Scientist: The surface our antibody Fv covers is mostly helix and an adjoining acidic loop, on the quinol monooxygenase YgiN from Chloroflexota.

The target sequence is: METHVIIGFKIKPDQVDKFTTHIKKIIPDTRSFEGCIDVGFYFNSDDENDLVVFESWESRAHYEKYFAWRTETGALGAIASYLDDEPSIRYLTKSDI

The starting heavy and light chains are: VH: QVQLQESGPGLVKPSETLSLTCTVSGSSLNNYFWHWVRQPPGKGLEGLGVIFDSGLAFYNSALMSRVTISKDNSKSQVSLKMSSLTAADTAVYYCARGLWLSGLGVWGQGTTVTVSS VL: DIQMTQSPSSLSASLGDRVTISCSASQGIDGLLNWYQQKPDGTVKLLIYYTSKLHSGVPSRFSGSGSGTDYTLTISSLQPEDIATYYCQQSLGNIITFGGGTKLEIK

The two are predicted to dock like this:
Amino acid sequence: METHVIIGFKIKPDQVDKFTTHIKKIIPDTRSFEGCIDVGFYFNSDDENDLVVFESWESRAHYEKYFAWRTETGALGAIASYLDDEPSIRYLTKSDI
Amino acid sequence: QVQLQESGPGLVKPSETLSLTCTVSGSSLNNYFWHWVRQPPGKGLEGLGVIFDSGLAFYNSALMSRVTISKDNSKSQVSLKMSSLTAADTAVYYCARGLWLSGLGVWGQGTTVTVSS
Amino acid sequence: DIQMTQSPSSLSASLGDRVTISCSASQGIDGLLNWYQQKPDGTVKLLIYYTSKLHSGVPSRFSGSGSGTDYTLTISSLQPEDIATYYCQQSLGNIITFGGGTKLEIK
């Protein structure tokens, strides 16, 4: 079952450019990771420190293997340094509405 | 309020398999990381492993051949199995609920397991 | 696995004292360091996550700091209920590891 992941990052003041630069470096490996369908990035028009990431994966297990890989390679630790607190995360399945 | 309660045998024999269950009330299992942690008498805390929502699990490298963690969402249970027990496996066993940055925010009370002939 | 070294292993202090406990990781952990309190009855509670963020309900006398490999838990004014063993724990990898613990007693 395809899994869609919405991640909300609250980026520390004055860290947006550094965060964006870092994400640009690592995102090719995300897009090529087994089971990754799509990744899109959206800033909140009313809050430049609020970044929403919309991801699509072939399954929840594919996403979790990717997450675990980023954890083991230290990439999540680096991402955490730009953030104020725990990101929001929602896991979604497509509705036929 | 979320509560975690470990259950299982208090006394087991060497070479047998330990089976523990963590029953979760006040929360679904979804979207959290579930950990097992143990503490041998007079010693510190030792992480045994973690299970993700999909069932993907990771285990302490020293124990990974003997440990399996599983979950049953319909029963709100997270289980630990550990084979080939020895006296060194005598410990208090805890389950705990975690998130990525926010640590292990909810712990069970722990259950004592003694491995003895 | 990442090794966590805590010091001191035990500590005795007077009520109202400022208490400092140190934790060192075998590699940089990017601030992914949590602190736990274990009461004598075995109850474990999260105190501080992500180096310095207080968990809900934790008194403000507890604070954390550090970076890289070196982290510190501080109790600004020791209270009777702070009798416990304190553990640091890293979450950089998928498998968490704990320090050896610091047993805190009040004189």

Colleague: The structures and binding changes here are a computational model's predictions, not observations. Numbering runs sequentially along each chain. Antibody residues are labelled heavy or light, and all others are the target's. Each design is built on and compared with the baseline, the best so far.

Scientist: Take asparagine in place of heavy Phe52, which rests against the target's Glu64 and Phe67, and valine in place of heavy Leu99, which grazes Glu86. Would binding get stronger?

Colleague: No, it is predicted to weaken greatly. The model finds no reliable pose, so new contacts are unknown. Losing an aromatic partner for Phe67 may hurt, but either substitution could be responsible.

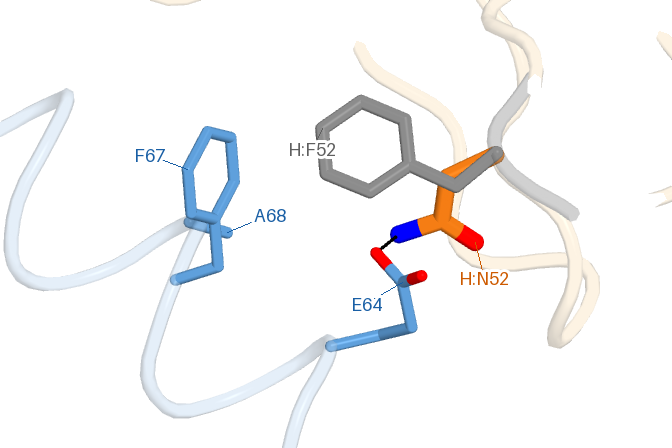
Asparagine in place of heavy Phe52 near Glu64, Phe67 and Ala68, with the old side chain gray, the new one orange and target residues blue. These views use one predicted model apiece and draw its polar contacts as dashes; the text counts only contacts that most of the models share.

Scientist: Pair that asparagine with tyrosine in place of heavy Ser102, which hydrogen-bonds to Glu86. Is it true that this binds more poorly?

Colleague: Yes, far more poorly in the prediction, again with no trustworthy pose. The shared loss of heavy Phe52 makes it the suspect, though it is never changed alone.

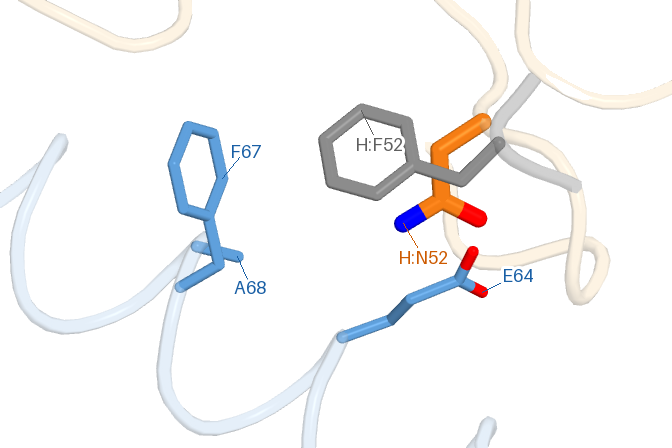
Asparagine in place of heavy Phe52, beside Glu64, Phe67 and Ala68.

Scientist: Consider phenylalanine in place of heavy Leu56, which lies against Glu64 and Lys65, with methionine in place of heavy Leu99, near Glu86. Should it bind worse?

Colleague: Yes, much worse, the model says. The ring keeps both contacts and adds Ala61, while the methionine touches nothing steadily. The contacts don't explain so large a loss.

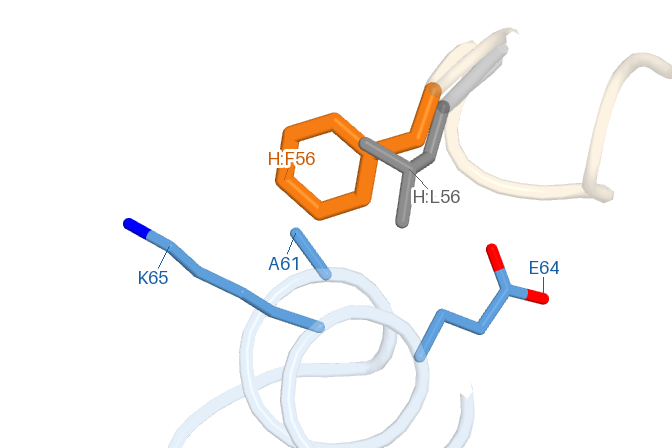
Phenylalanine in place of heavy Leu56, with Ala61, Glu64 and Lys65.

Scientist: What is the net effect of leucine in place of heavy Phe33, which touches Phe67, and arginine in place of light Gly93, which skims Thr71 and Glu72?

Colleague: A predicted gain, so both enter the baseline. The leucine has no lasting target contact, but the arginine lies against Glu72 and hydrogen-bonds to its backbone. A long, positive side chain plausibly suits that acidic spot, though the credit belongs to the pair.

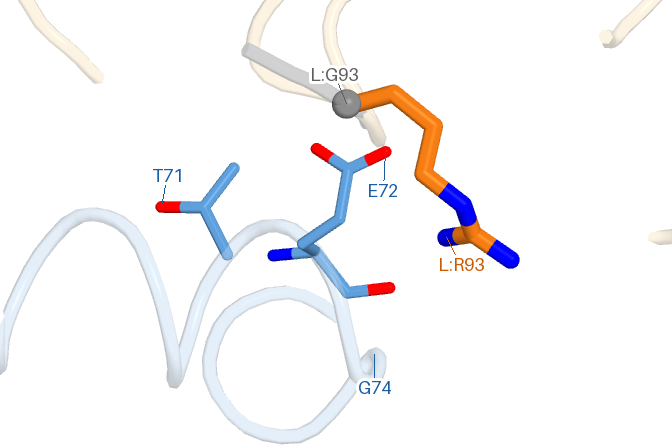
Arginine in place of light Gly93, near Thr71, Glu72 and Gly74.

Scientist: Heavy Leu99 now touches Glu86, and heavy Leu101 touches Asp85 and Glu86, bonding to the latter through its backbone. Would tyrosine in place of Leu99 and arginine in place of Leu101 strengthen binding?

Colleague: No, predicted binding weakens. The tyrosine bonds to the backbone of Pro87 and Ile89, but the arginine turns toward Thr71 and Leu76. Heavy residues 100 to 102 all lose their backbone bonds to Glu86, which probably outweighs the additions.

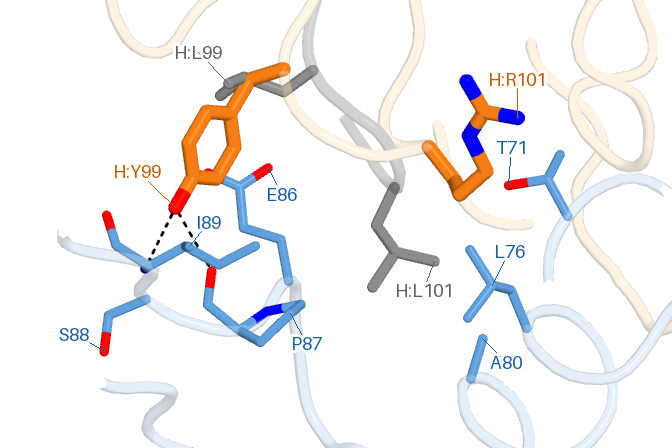
Tyrosine in place of heavy Leu99 and arginine in place of heavy Leu101, amid Thr71, Leu76, Glu86, Pro87 and Ile89.

Scientist: Does tyrosine in place of heavy Leu56, the neighbor of Glu64 and Lys65, bind more poorly?

Colleague: Yes, by the computation. The ring keeps Lys65 but trades Glu64 for Ala68. Together with the phenylalanine design, this suggests leucine fits that helix face better than an aromatic ring.

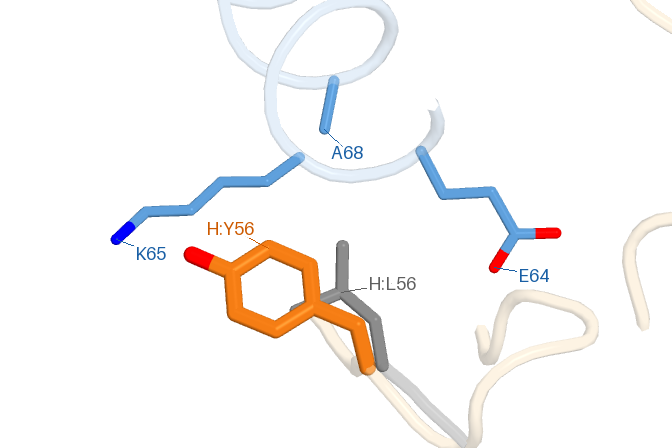
Tyrosine in place of heavy Leu56, beside Glu64, Lys65 and Ala68.

Scientist: Try phenylalanine in place of heavy Leu101, on Asp85 and Glu86, with alanine in place of light Leu32, which brushes Gly77 and Ala80. Should that bind worse?

Colleague: Yes, the predicted loss is large. The phenylalanine reaches Leu76, Ala80 and Pro87 but loses the backbone bond to Glu86, and the alanine makes no steady contact. Heavy Trp100 loses Ala80 and Leu83, so the new ring may be competing for its space.

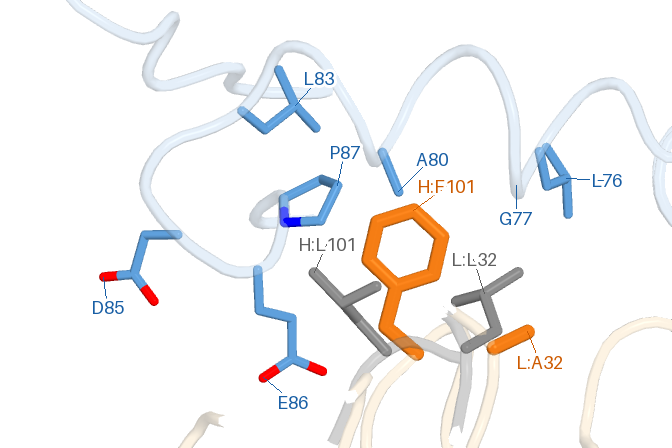
Phenylalanine in place of heavy Leu101 and alanine in place of light Leu32, around Leu76, Ala80, Glu86 and Pro87.

Scientist: Light Asn94 touches Ala68 and Thr71 and hydrogen-bonds to Glu72 and the Ala68 backbone. What is the net effect of leucine in place of Asn94?

Colleague: A gain in modelled binding, and it joins the baseline. Leucine gives up the side-chain hydrogen bonds, keeps the backbone bond to Glu72, and nestles against all three residues. Covering their nonpolar parts seems worth more than those bonds, for which water can compete.

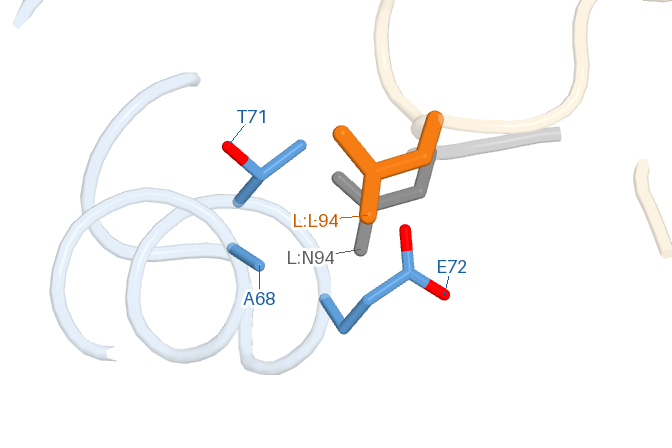
Leucine in place of light Asn94, with Ala68, Thr71 and Glu72.

Scientist: Heavy Trp100 contacts Phe67, Leu76, Ala80, Leu83 and Pro87, and light Leu32 now rests on Ala80. Would valine in place of Trp100 and glutamine in place of Leu32 tighten binding?

Colleague: No, it is expected to weaken sharply. Valine reaches only Phe67, glutamine hardly meets the target, and the backbone bonds from heavy 100 to 102 to Glu86 disappear. Valine is probably too small for this hydrophobic patch, though the glutamine may contribute.

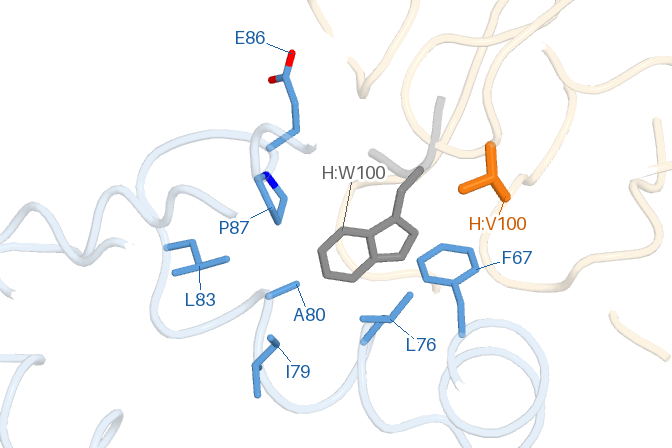
Valine in place of heavy Trp100, facing Phe67, Leu76, Ala80, Leu83 and Pro87.

Scientist: Heavy Ser54 touches Ala61 and hydrogen-bonds to Glu64, while light Arg93 lies on Glu72. Is binding poorer with lysine in place of Ser54 and leucine in place of Arg93?

Colleague: Yes, far poorer in the model. Lysine loses the side-chain bond to Glu64 and presses against the similarly charged Arg60. Leucine leaves Glu72 and only grazes Thr71. Either could be costly.

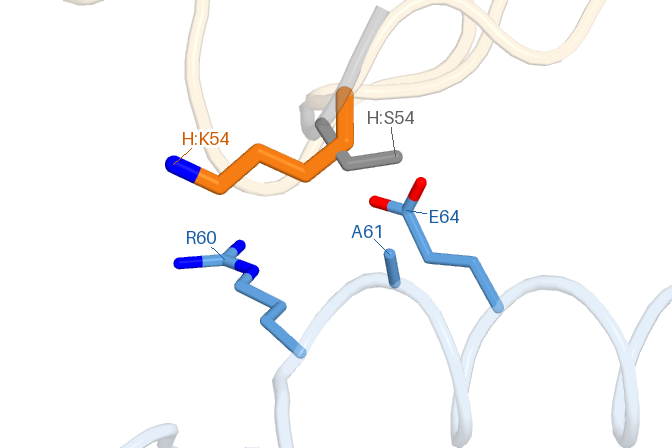
Lysine in place of heavy Ser54, near Arg60, Ala61 and Glu64.

Scientist: Heavy Asn31 bonds to Arg60 and touches Tyr91, and light Leu94 covers Ala68, Thr71 and Glu72. Should lysine in place of Asn31 and isoleucine in place of Leu94 bind worse?

Colleague: Yes, that is the prediction. Isoleucine keeps leucine's contacts, and light Arg93 gains a salt bridge to Glu72. Lysine keeps Tyr91 but loses the Arg60 bond, making it the likelier cause, although that is unproven.

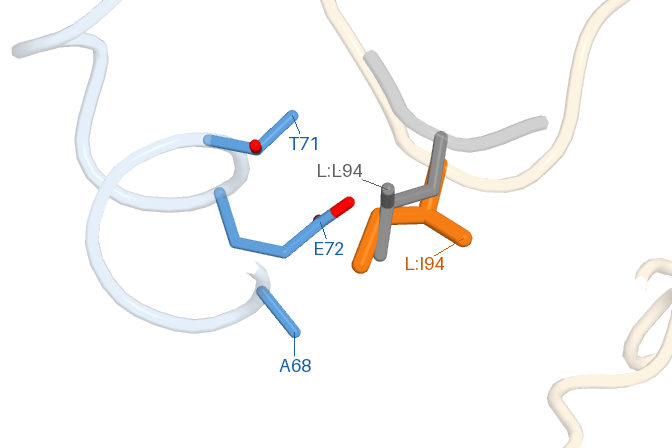
Isoleucine in place of light Leu94, beside Ala68, Thr71 and Glu72.

Scientist: What is the net effect of proline in place of light Leu32, which sits against Ala80?

Colleague: A predicted loss. Proline scarcely reaches Ala80, and heavy Trp100 shifts from Ala80 and Leu83 toward Ile7 and Phe9. The leucine may help seat the tryptophan, and proline may also distort its own loop.

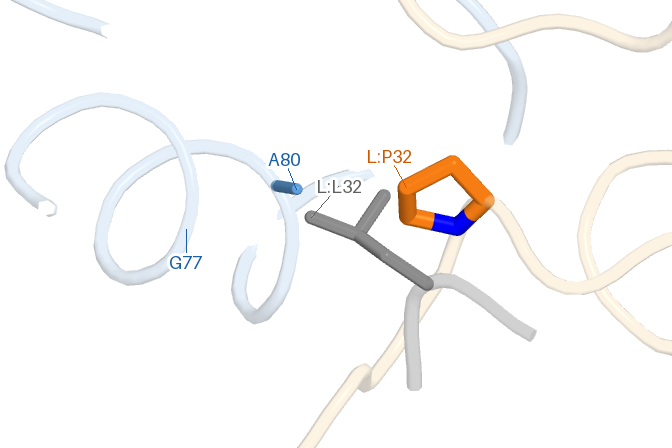
Proline in place of light Leu32, near Gly77 and Ala80.

Scientist: Heavy Ser102 bonds to Glu86, and light Tyr50 touches Ala80 and bonds to the backbone of Ala80 and Leu83. Would phenylalanine in place of Ser102 and glutamine in place of Tyr50 strengthen binding?

Colleague: No, computed binding weakens. Phenylalanine touches Glu86 without hydrogen bonds, glutamine only skims Ala80 and Glu86, and heavy Trp100 loses Ala80 and Leu83. Both substitutions remove polar anchors, which may loosen this side of the interface.

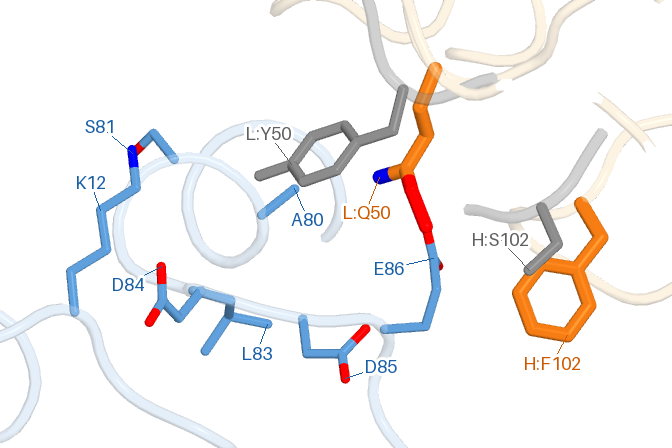
Phenylalanine in place of heavy Ser102 and glutamine in place of light Tyr50, around Ala80, Leu83 and Glu86.

Scientist: Take leucine in place of heavy Trp100, on the hydrophobic patch, and glycine in place of light Arg93, on Glu72. Does it bind more poorly?

Colleague: Yes, the model shows a steep drop. Leucine retains Phe67, Leu76 and the backbone bond to Glu86 but misses Ala80, Leu83 and Pro87. Glycine loses Glu72. The patch again seems to need a large side chain, though both losses may count.

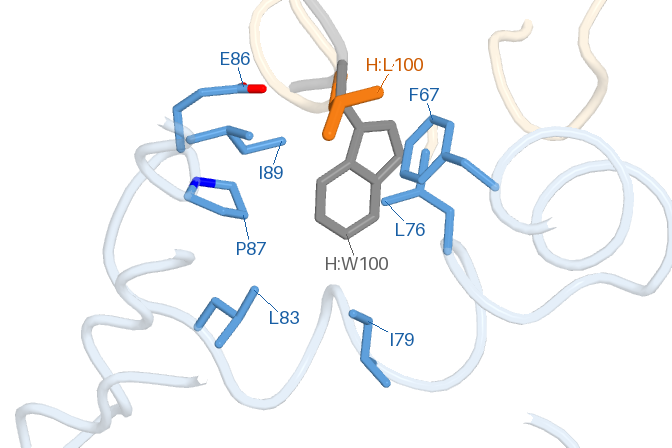
Leucine in place of heavy Trp100, with Phe67, Leu76, Leu83, Glu86 and Pro87.

Scientist: Heavy Ser102 bonds to Glu86 through both backbone and side chain. Should methionine in place of Ser102 bind worse?

Colleague: No, predicted binding is about the same, and the baseline keeps serine. Methionine preserves only the backbone bond, suggesting the serine hydroxyl is dispensable.

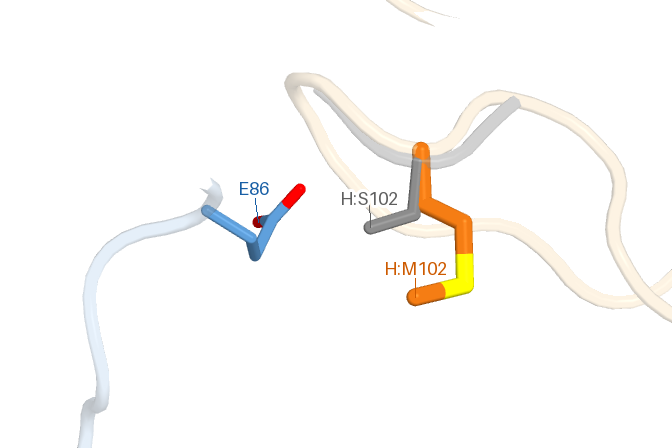
Methionine in place of heavy Ser102, beside Glu86.

Scientist: Light Lys53 touches Asp85 and bonds to the Asp84 backbone, while light Leu94 covers Ala68, Thr71 and Glu72. What is the net effect of histidine in place of Lys53 and arginine in place of Leu94?

Colleague: A large predicted loss. Histidine barely reaches either aspartate. Arginine forms a salt bridge with Glu72 and bonds to the Ala68 backbone, but no longer packs against Ala68 and Thr71. The new charge pair apparently cannot repay the combined losses.

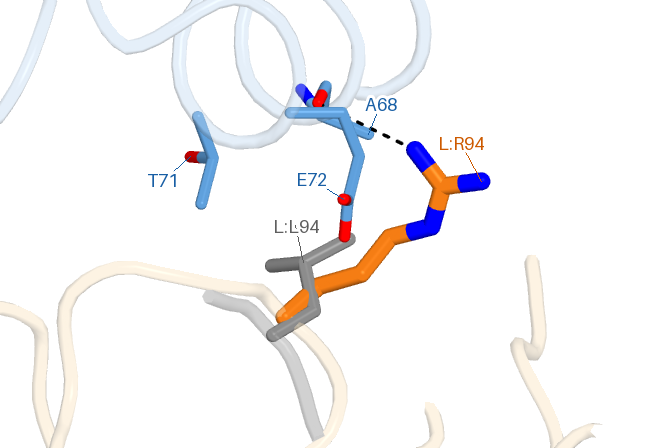
Arginine in place of light Leu94, near Ala68, Thr71 and Glu72.

Scientist: Heavy Leu101 touches Glu86 and bonds to it through the backbone, and light Leu92 grazes Thr71 and Gly77. Would methionine in place of Leu101 and asparagine in place of Leu92 strengthen binding?

Colleague: Yes, it is predicted to, and both are kept. Methionine holds Glu86 and also touches Asp85, while asparagine remains peripheral. A flexible, uncharged side chain may suit this loop, but the contacts change too little to assign credit.

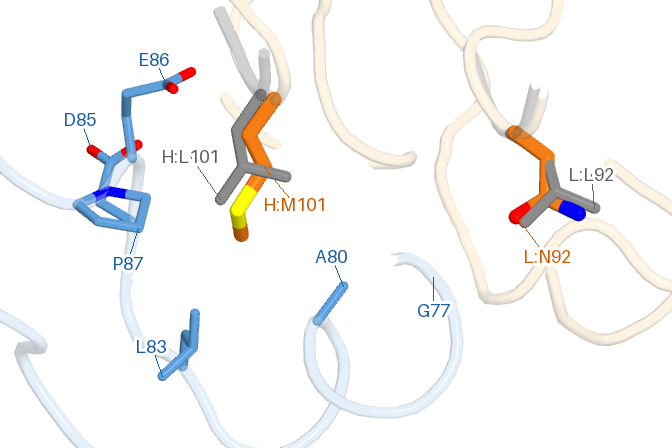
Methionine in place of heavy Leu101 and asparagine in place of light Leu92, around Gly77, Ala80, Asp85 and Glu86.

Scientist: Which design is best overall?

Colleague: That last one, with heavy Leu33 and Met101 and light Asn92, Arg93 and Leu94. It is predicted to bind far better than the start, with a confidently modelled interface.

Its sequences are: VH: QVQLQESGPGLVKPSETLSLTCTVSGSSLNNYLWHWVRQPPGKGLEGLGVIFDSGLAFYNSALMSRVTISKDNSKSQVSLKMSSLTAADTAVYYCARGLWMSGLGVWGQGTTVTVSS VL: DIQMTQSPSSLSASLGDRVTISCSASQGIDGLLNWYQQKPDGTVKLLIYYTSKLHSGVPSRFSGSGSGTDYTLTISSLQPEDIATYYCQQSNRLIITFGGGTKLEIK

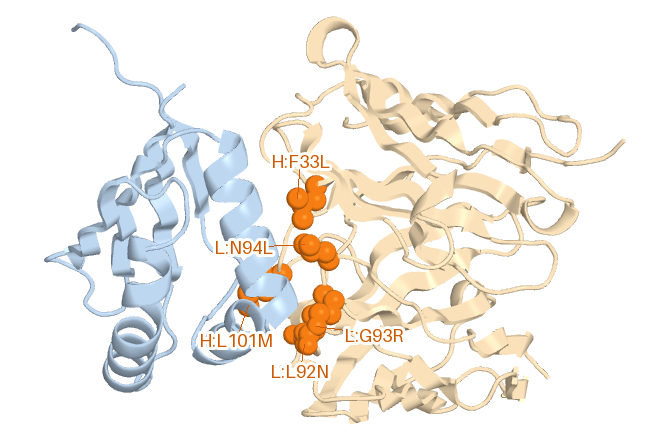
The whole final complex, with the target pale blue, the binder pale orange and side chains that differ from the start as orange spheres.

Scientist: What does this target want from a binder?

Colleague: The predictions favor tryptophan at heavy 100 across the patch from Phe67 to Pro87, supported by light Leu32, with the backbone of heavy 100 to 102 bonded to Glu86. Heavy 101 suits methionine, and heavy 102 accepts serine or methionine. Along the helix they favor an aromatic at heavy 52, leucine at heavy 56 and light 94, and arginine at light 93 beside Glu72. Polar heavy Asn31 and Ser54 and light Tyr50 and Lys53 look worth keeping, although much of this evidence comes from paired substitutions.

They argue against shrinking heavy 100, aromatic rings at heavy 56 or 101, and adding positive charge near Arg60. Even on this acidic surface, a new salt bridge or hydrogen bond is no reason to give up close packing or the backbone bonds to Glu86.